Antibody swaps against the ribosomal silencing factor RsfS

The target, RsfS from Eubacteriales: MELNDRQIVELACKTLAEKKAVDIKIIEVVGMTDITDYFIVCSGRSMPQVKALCENLEEKMEENGVFARRKEGAETGRWIVIDYLNVVVHIFHHETREFYQLDKLWNNGNNVVDYGE

The starting antibody Fv, with each chain numbered sequentially: VH: EVQLVQSGPELKKPGASVKVSCKASGYLSRYTFINWVRQAPGQGLEWMGWILAGNNNPTYADDFKGRFVFSLDTSVSTAYLQISSLKAEDTAVYYCERIPYEPNWGQGTLVTVSS VL: DIQVTQSPSSLSASVGDRVTITCITSTDDDAIVNWYQQKPGKVPKLLISGPEINEPGVPSRFSGSGSGTDFTLTISSLQPEDVATYYCLQGGGQPATFGQGTKVEIK

Every structure and every change in binding described here came from computation, not from measurement.

Mutant 1. We began with H:Y101P, in CDR-H3 (H: and L: mark the antibody's heavy and light chains, and unprefixed residues are the target's). H:Tyr101 hydrogen-bonded to Glu72 and lay against it and Gly73. So here was the deal with this variant: it was predicted to bind better. The proline touched Glu72, Trp79 and Val81, and its backbone hydrogen-bonded to Arg78. Its compact ring probably suited this nonpolar patch and may have stiffened the loop. This became the reference, the best design so far.

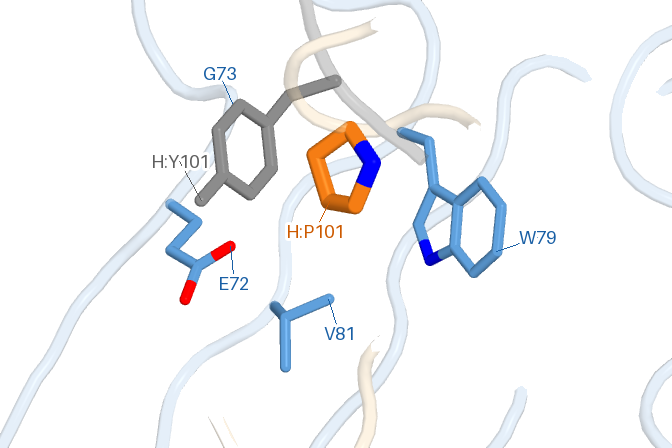
H:Y101P with Glu72, Gly73, Trp79 and Val81, showing the old side chain in gray, the new one in orange and target residues in blue. Here and below, any dashes link polar atoms that lie close in one sampled model; a bond that most other predictions lack is treated as absent in the text.

Mutant 2. Next came H:Y31H together with H:P101E. H:Tyr31, in CDR-H1, rested against Ile35, Val81, Asp83 and Val88, while H:Pro101 made the contacts just described. This pair within the binding region strongly disfavored predicted binding. The complex could not be modelled reliably, so there were no new contacts to read. A smaller ring at 31 and an acid near Glu72 were both plausible culprits, but we could not separate them.

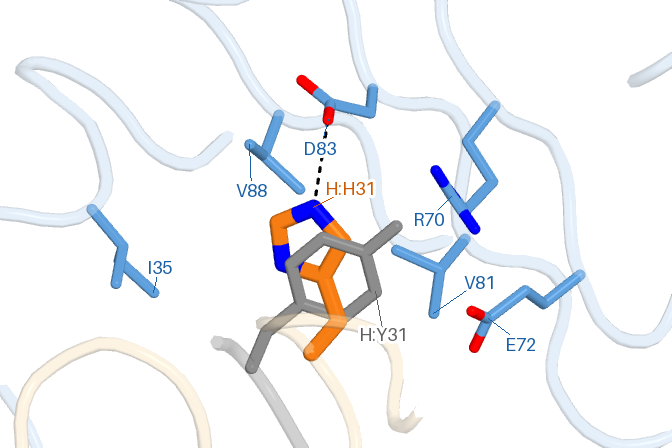
H:Y31H with Ile35, Arg70, Glu72, Val81, Asp83 and Val88.

Mutant 3. H:N57R changed a CDR-H2 asparagine that had no lasting contact with the target. Against RsfS, it made for a worse binder in the prediction. The arginine only grazed Met32, and H:Pro101 lost touch with Trp79. That loss may have mattered, though the contacts did not explain how it arose.

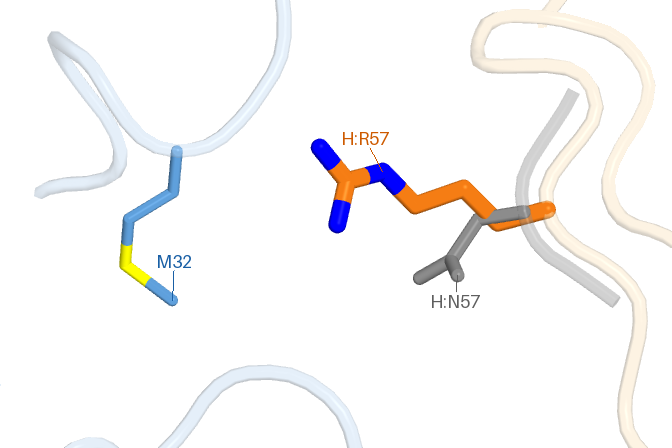
H:N57R with Met32.

Mutant 4. L:I32W replaced a CDR-L1 isoleucine that sat against Glu98 and Phe99. With this swap, the binder was expected to bind far less avidly. Yet the tryptophan kept both neighbors and added a hydrogen bond to Glu98. The large ring may have been awkward to accommodate, but the contacts alone did not account for the drop.

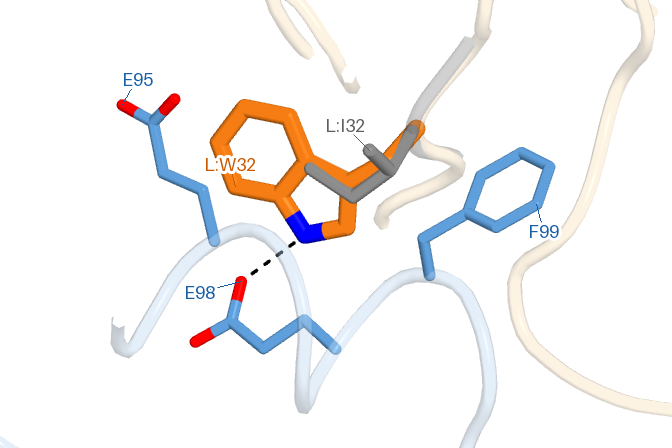
L:I32W with Glu95, Glu98 and Phe99.

Mutant 5. Here H:R30L was combined with H:N57R. H:Arg30, in CDR-H1, leaned on Ile35, and H:Asn57 had no regular partner. The deal with this variant was that it bound better in the model. H:Leu30 stayed on Ile35, and H:Arg57 now hydrogen-bonded to the backbone of Leu105. Elsewhere, H:Thr32 met Trp79, H:Asn55 met Trp106 and the H:Gly54 backbone bonded to Thr33, while L:Pro51 left Glu95.

Leucine is a natural partner for isoleucine, and H:N57R alone had fared worse, so the gain probably needed H:R30L. We never saw that swap alone, however, and the two may have cooperated. Both went into the new reference.

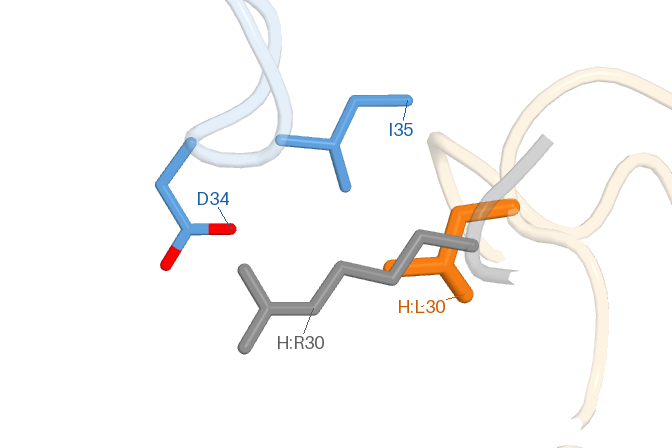
H:R30L with Asp34 and Ile35.

Mutant 6. H:P101I revisited the proline that touched Glu72, Trp79 and Val81 and bonded to Arg78 through its backbone. Isoleucine at this spot heavily disfavored computed binding. It kept Glu72 and Trp79 but missed Val81, and the backbone bond to Arg78 passed to H:Pro100. H:Tyr31 lost Asp83 and H:Thr32 lost Trp79, although H:Tyr31 picked up His90 and H:Trp50 reached Tyr100. Since proline had now outdone both tyrosine and isoleucine, its shape and backbone restraint probably counted for more than greasiness alone.

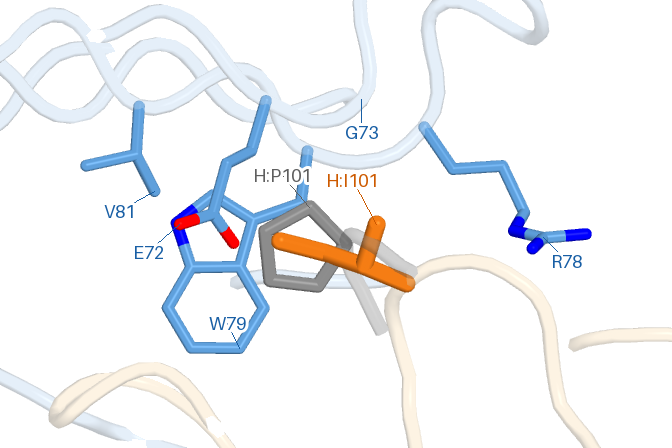
H:P101I with Glu72, Gly73, Arg78, Trp79 and Val81.

Mutant 7. H:L30F enlarged the leucine lying against Ile35. Against the target, that made for a worse predicted binder. The phenylalanine reached further, to Thr36, Phe39 and Val88 as well as Ile35. But H:Tyr31 gave up Asp83 for Glu72 and His90, and H:Thr32 came off Trp79. The bigger ring seems to have won its contacts by displacing its neighbors.

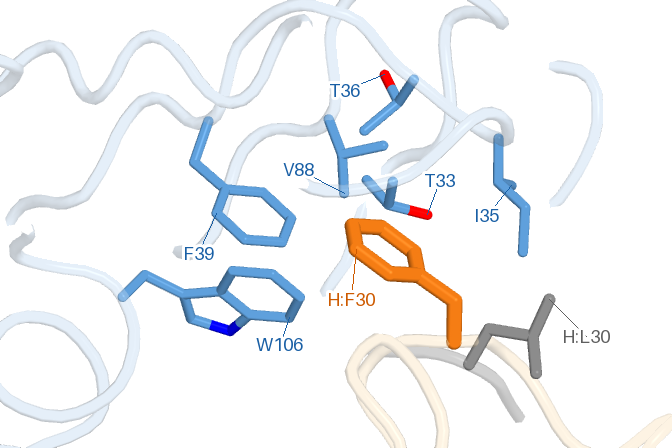
H:L30F with Thr33, Ile35, Thr36, Phe39, Val88 and Trp106.

Mutant 8. We then had H:S29H alongside L:V33T. In the reference, H:Ser29 in CDR-H1 just brushed Glu72, and L:Val33 in CDR-L1 was only faintly in touch with Phe99. With these swaps, the model suggested, the binder would bind less avidly. The histidine lay against Glu72 and hydrogen-bonded to it, while the threonine found no consistent partner. Despite some new contacts elsewhere, H:Tyr31 again lost Asp83 and H:Thr32 lost Trp79. That rearrangement may have been the cost, but neither swap could be singled out.

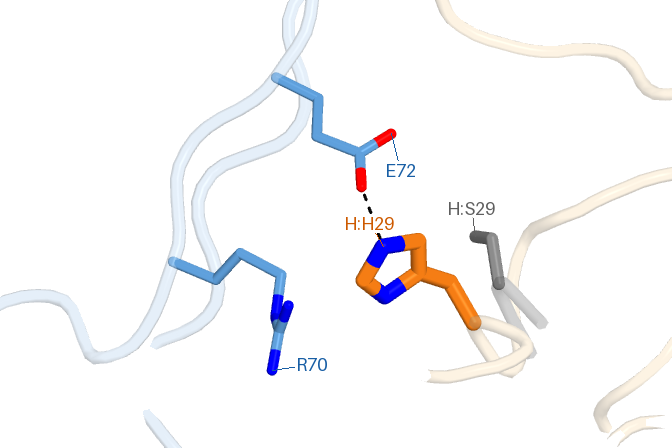
H:S29H with Arg70 and Glu72.

Mutant 9. H:Y31N changed the tyrosine that spanned Ile35, Val81, Asp83 and Val88 and hydrogen-bonded to Asp83. Here was the deal with this one: its computed binding was worse. Asparagine retained only Val81, and among other shifts, H:Thr32 left Trp79 and H:Arg57 lost its bond to Leu105. A short amide presumably could neither cover the nonpolar surface nor reach the aspartate, whereas tyrosine did both.

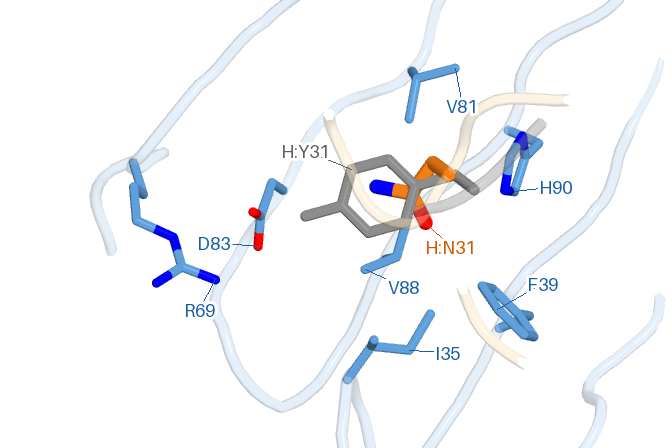
H:Y31N with Ile35, Phe39, Arg69, Val81, Asp83, Val88 and His90.

Mutant 10. L:A96Y changed a CDR-L3 alanine that made no sustained contact with the target. Within the binding region, this swap favored predicted binding. The tyrosine settled against Phe99 and hydrogen-bonded to the backbone of Phe99 and Tyr100, while L:Pro56 lost a contact with Glu75. It probably filled unused space, with a ring for the aromatic neighbor and a hydroxyl for the exposed main chain. We carried it forward in the new reference.

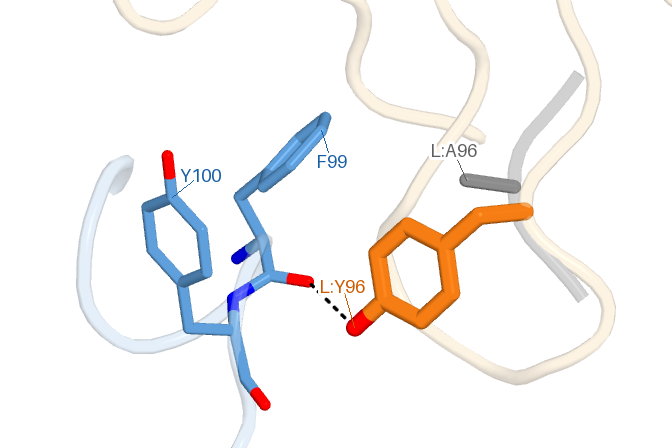
L:A96Y with Phe99 and Tyr100.

Mutant 11. H:G54A added a methyl group to the CDR-H2 glycine whose backbone bonded to Thr33. Against RsfS, it made for an essentially unchanged binder in the calculation. The alanine kept that bond and touched Ile35 and Trp106, while the framework residue L:Ser49 lost Arg78. There seemed to be room for a methyl but little reward, and the reference kept its glycine.

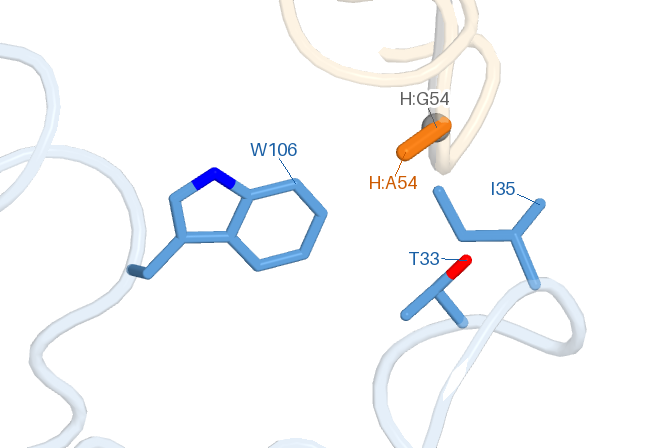
H:G54A with Thr33, Ile35 and Trp106.

Mutant 12. L:G91N replaced a CDR-L3 glycine that scarcely reached Phe99. With this swap, the binder was predicted to bind less avidly. The asparagine touched Phe99 and hydrogen-bonded to the backbone of Glu98 and Phe99. Next door, however, L:Gly92 lost its backbone bonds to Phe99 and Gln101, and L:Ser49 lost Arg78. Glycine at 91 probably let the loop lie close enough for that main-chain pairing, and the new bonds were a poor exchange.

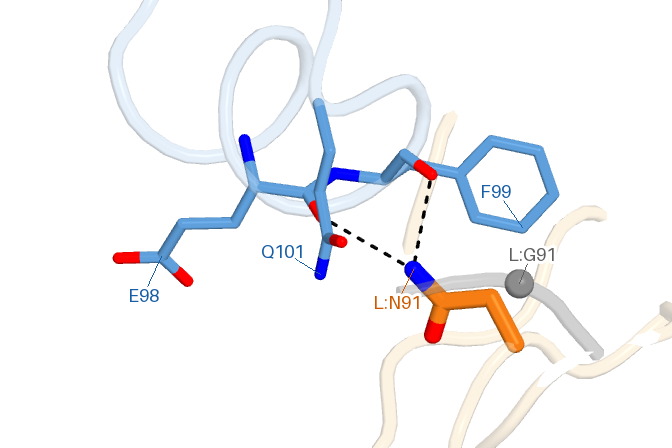
L:G91N with Glu98, Phe99 and Gln101.

Mutant 13. L:E52S changed a CDR-L2 glutamate that sat near the like charge of Glu95. The deal with this variant was that it bound about the same in the model. The serine was hardly in contact with Glu95. Perhaps water had already screened the repulsion, leaving little to gain by removing it. The reference stayed as it was.

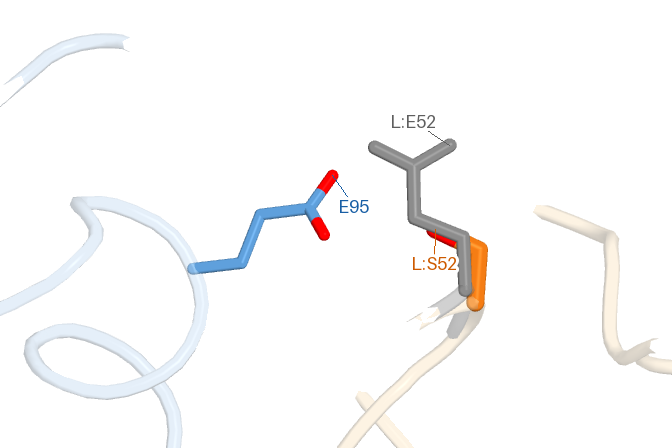
L:E52S with Glu95.

Mutant 14. L:P51T altered the adjacent proline, which in this reference rested on Glu95. The swap had a roughly neutral influence on computed binding. The threonine made no lasting contact, L:Glu52 moved against Glu95, and L:Ser49 lost Arg78. Like the previous result, this suggested a tolerant stretch of CDR-L2. The swap was not kept.

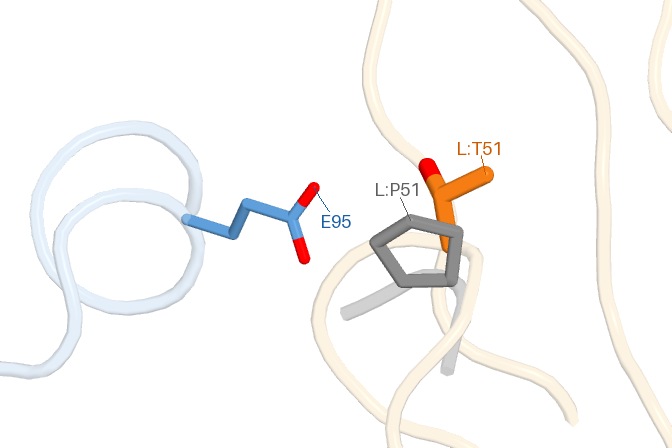
L:P51T with Glu95.

Mutant 15. H:I99R replaced a CDR-H3 isoleucine nestled against Trp79 and Tyr100. Against the target, it made for a far worse predicted binder. The arginine touched and hydrogen-bonded to Tyr100 but lost Trp79. H:Phe33 shifted from Tyr100 to Trp79, H:Thr32 lost Trp79 and H:Pro100 lost Arg78. A long, charged side chain probably disrupted an aromatic site that suited a compact hydrophobe.

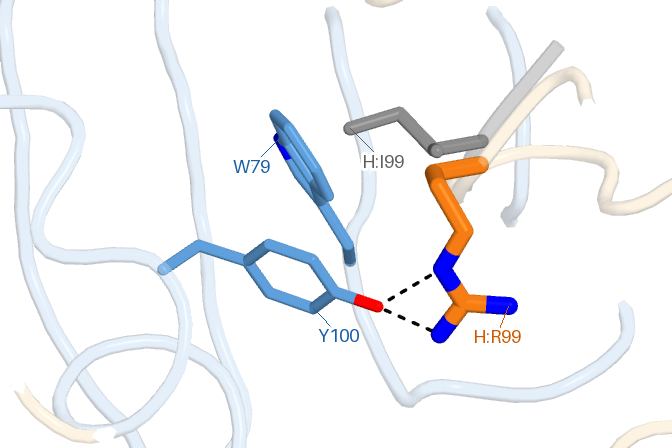
H:I99R with Trp79 and Tyr100.

The best design overall was mutant 10, carrying H:R30L, H:N57R, H:Y101P and L:A96Y. It was predicted to bind far better than the start, with a confidently modelled interface.

Its sequence: VH: EVQLVQSGPELKKPGASVKVSCKASGYLSLYTFINWVRQAPGQGLEWMGWILAGNNRPTYADDFKGRFVFSLDTSVSTAYLQISSLKAEDTAVYYCERIPPEPNWGQGTLVTVSS VL: DIQVTQSPSSLSASVGDRVTITCITSTDDDAIVNWYQQKPGKVPKLLISGPEINEPGVPSRFSGSGSGTDFTLTISSLQPEDVATYYCLQGGGQPYTFGQGTKVEIK

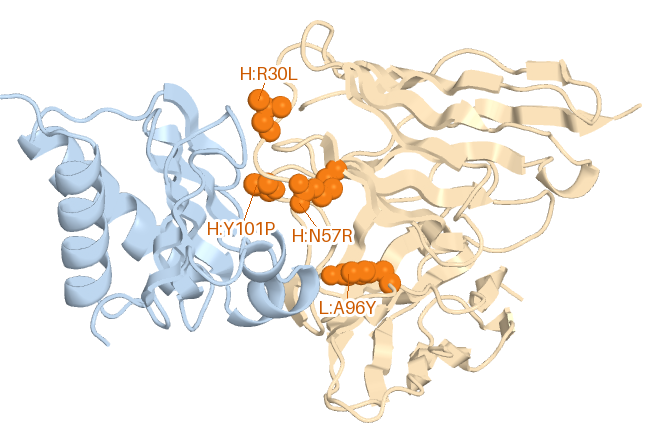
The whole final complex, with the target in pale blue, the binder in pale orange and the side chains that differ from the start as orange spheres.

So what did RsfS want from a binder? The predictions favored compact, nonpolar CDR-H3 side chains around Trp79, with H:Ile99 also meeting Tyr100 and H:Pro101 also meeting Val81. In CDR-H1, they favored a medium-sized H:Leu30 on Ile35, seen only together with H:Arg57, and H:Tyr31 covering Val81 and Val88 while bonding to Asp83. Around Phe99, they favored L:Tyr96, the modest bulk of L:Ile32, and L:Gly91, which left L:Gly92 paired with the target's backbone. Salt bridges from H:Arg98 to Glu72 and from L:Glu55 to Arg78 were also modelled, though never tested by a swap.

The predictions went against charge at H:99, bigger rings at H:30 or L:32, and giving up H:Tyr31 or H:Pro101, and they were indifferent to the swaps at H:54, L:51 and L:52. Above all, they cautioned against gaining a contact by disturbing established ones, especially H:Tyr31 with Asp83 and the cluster around Trp79.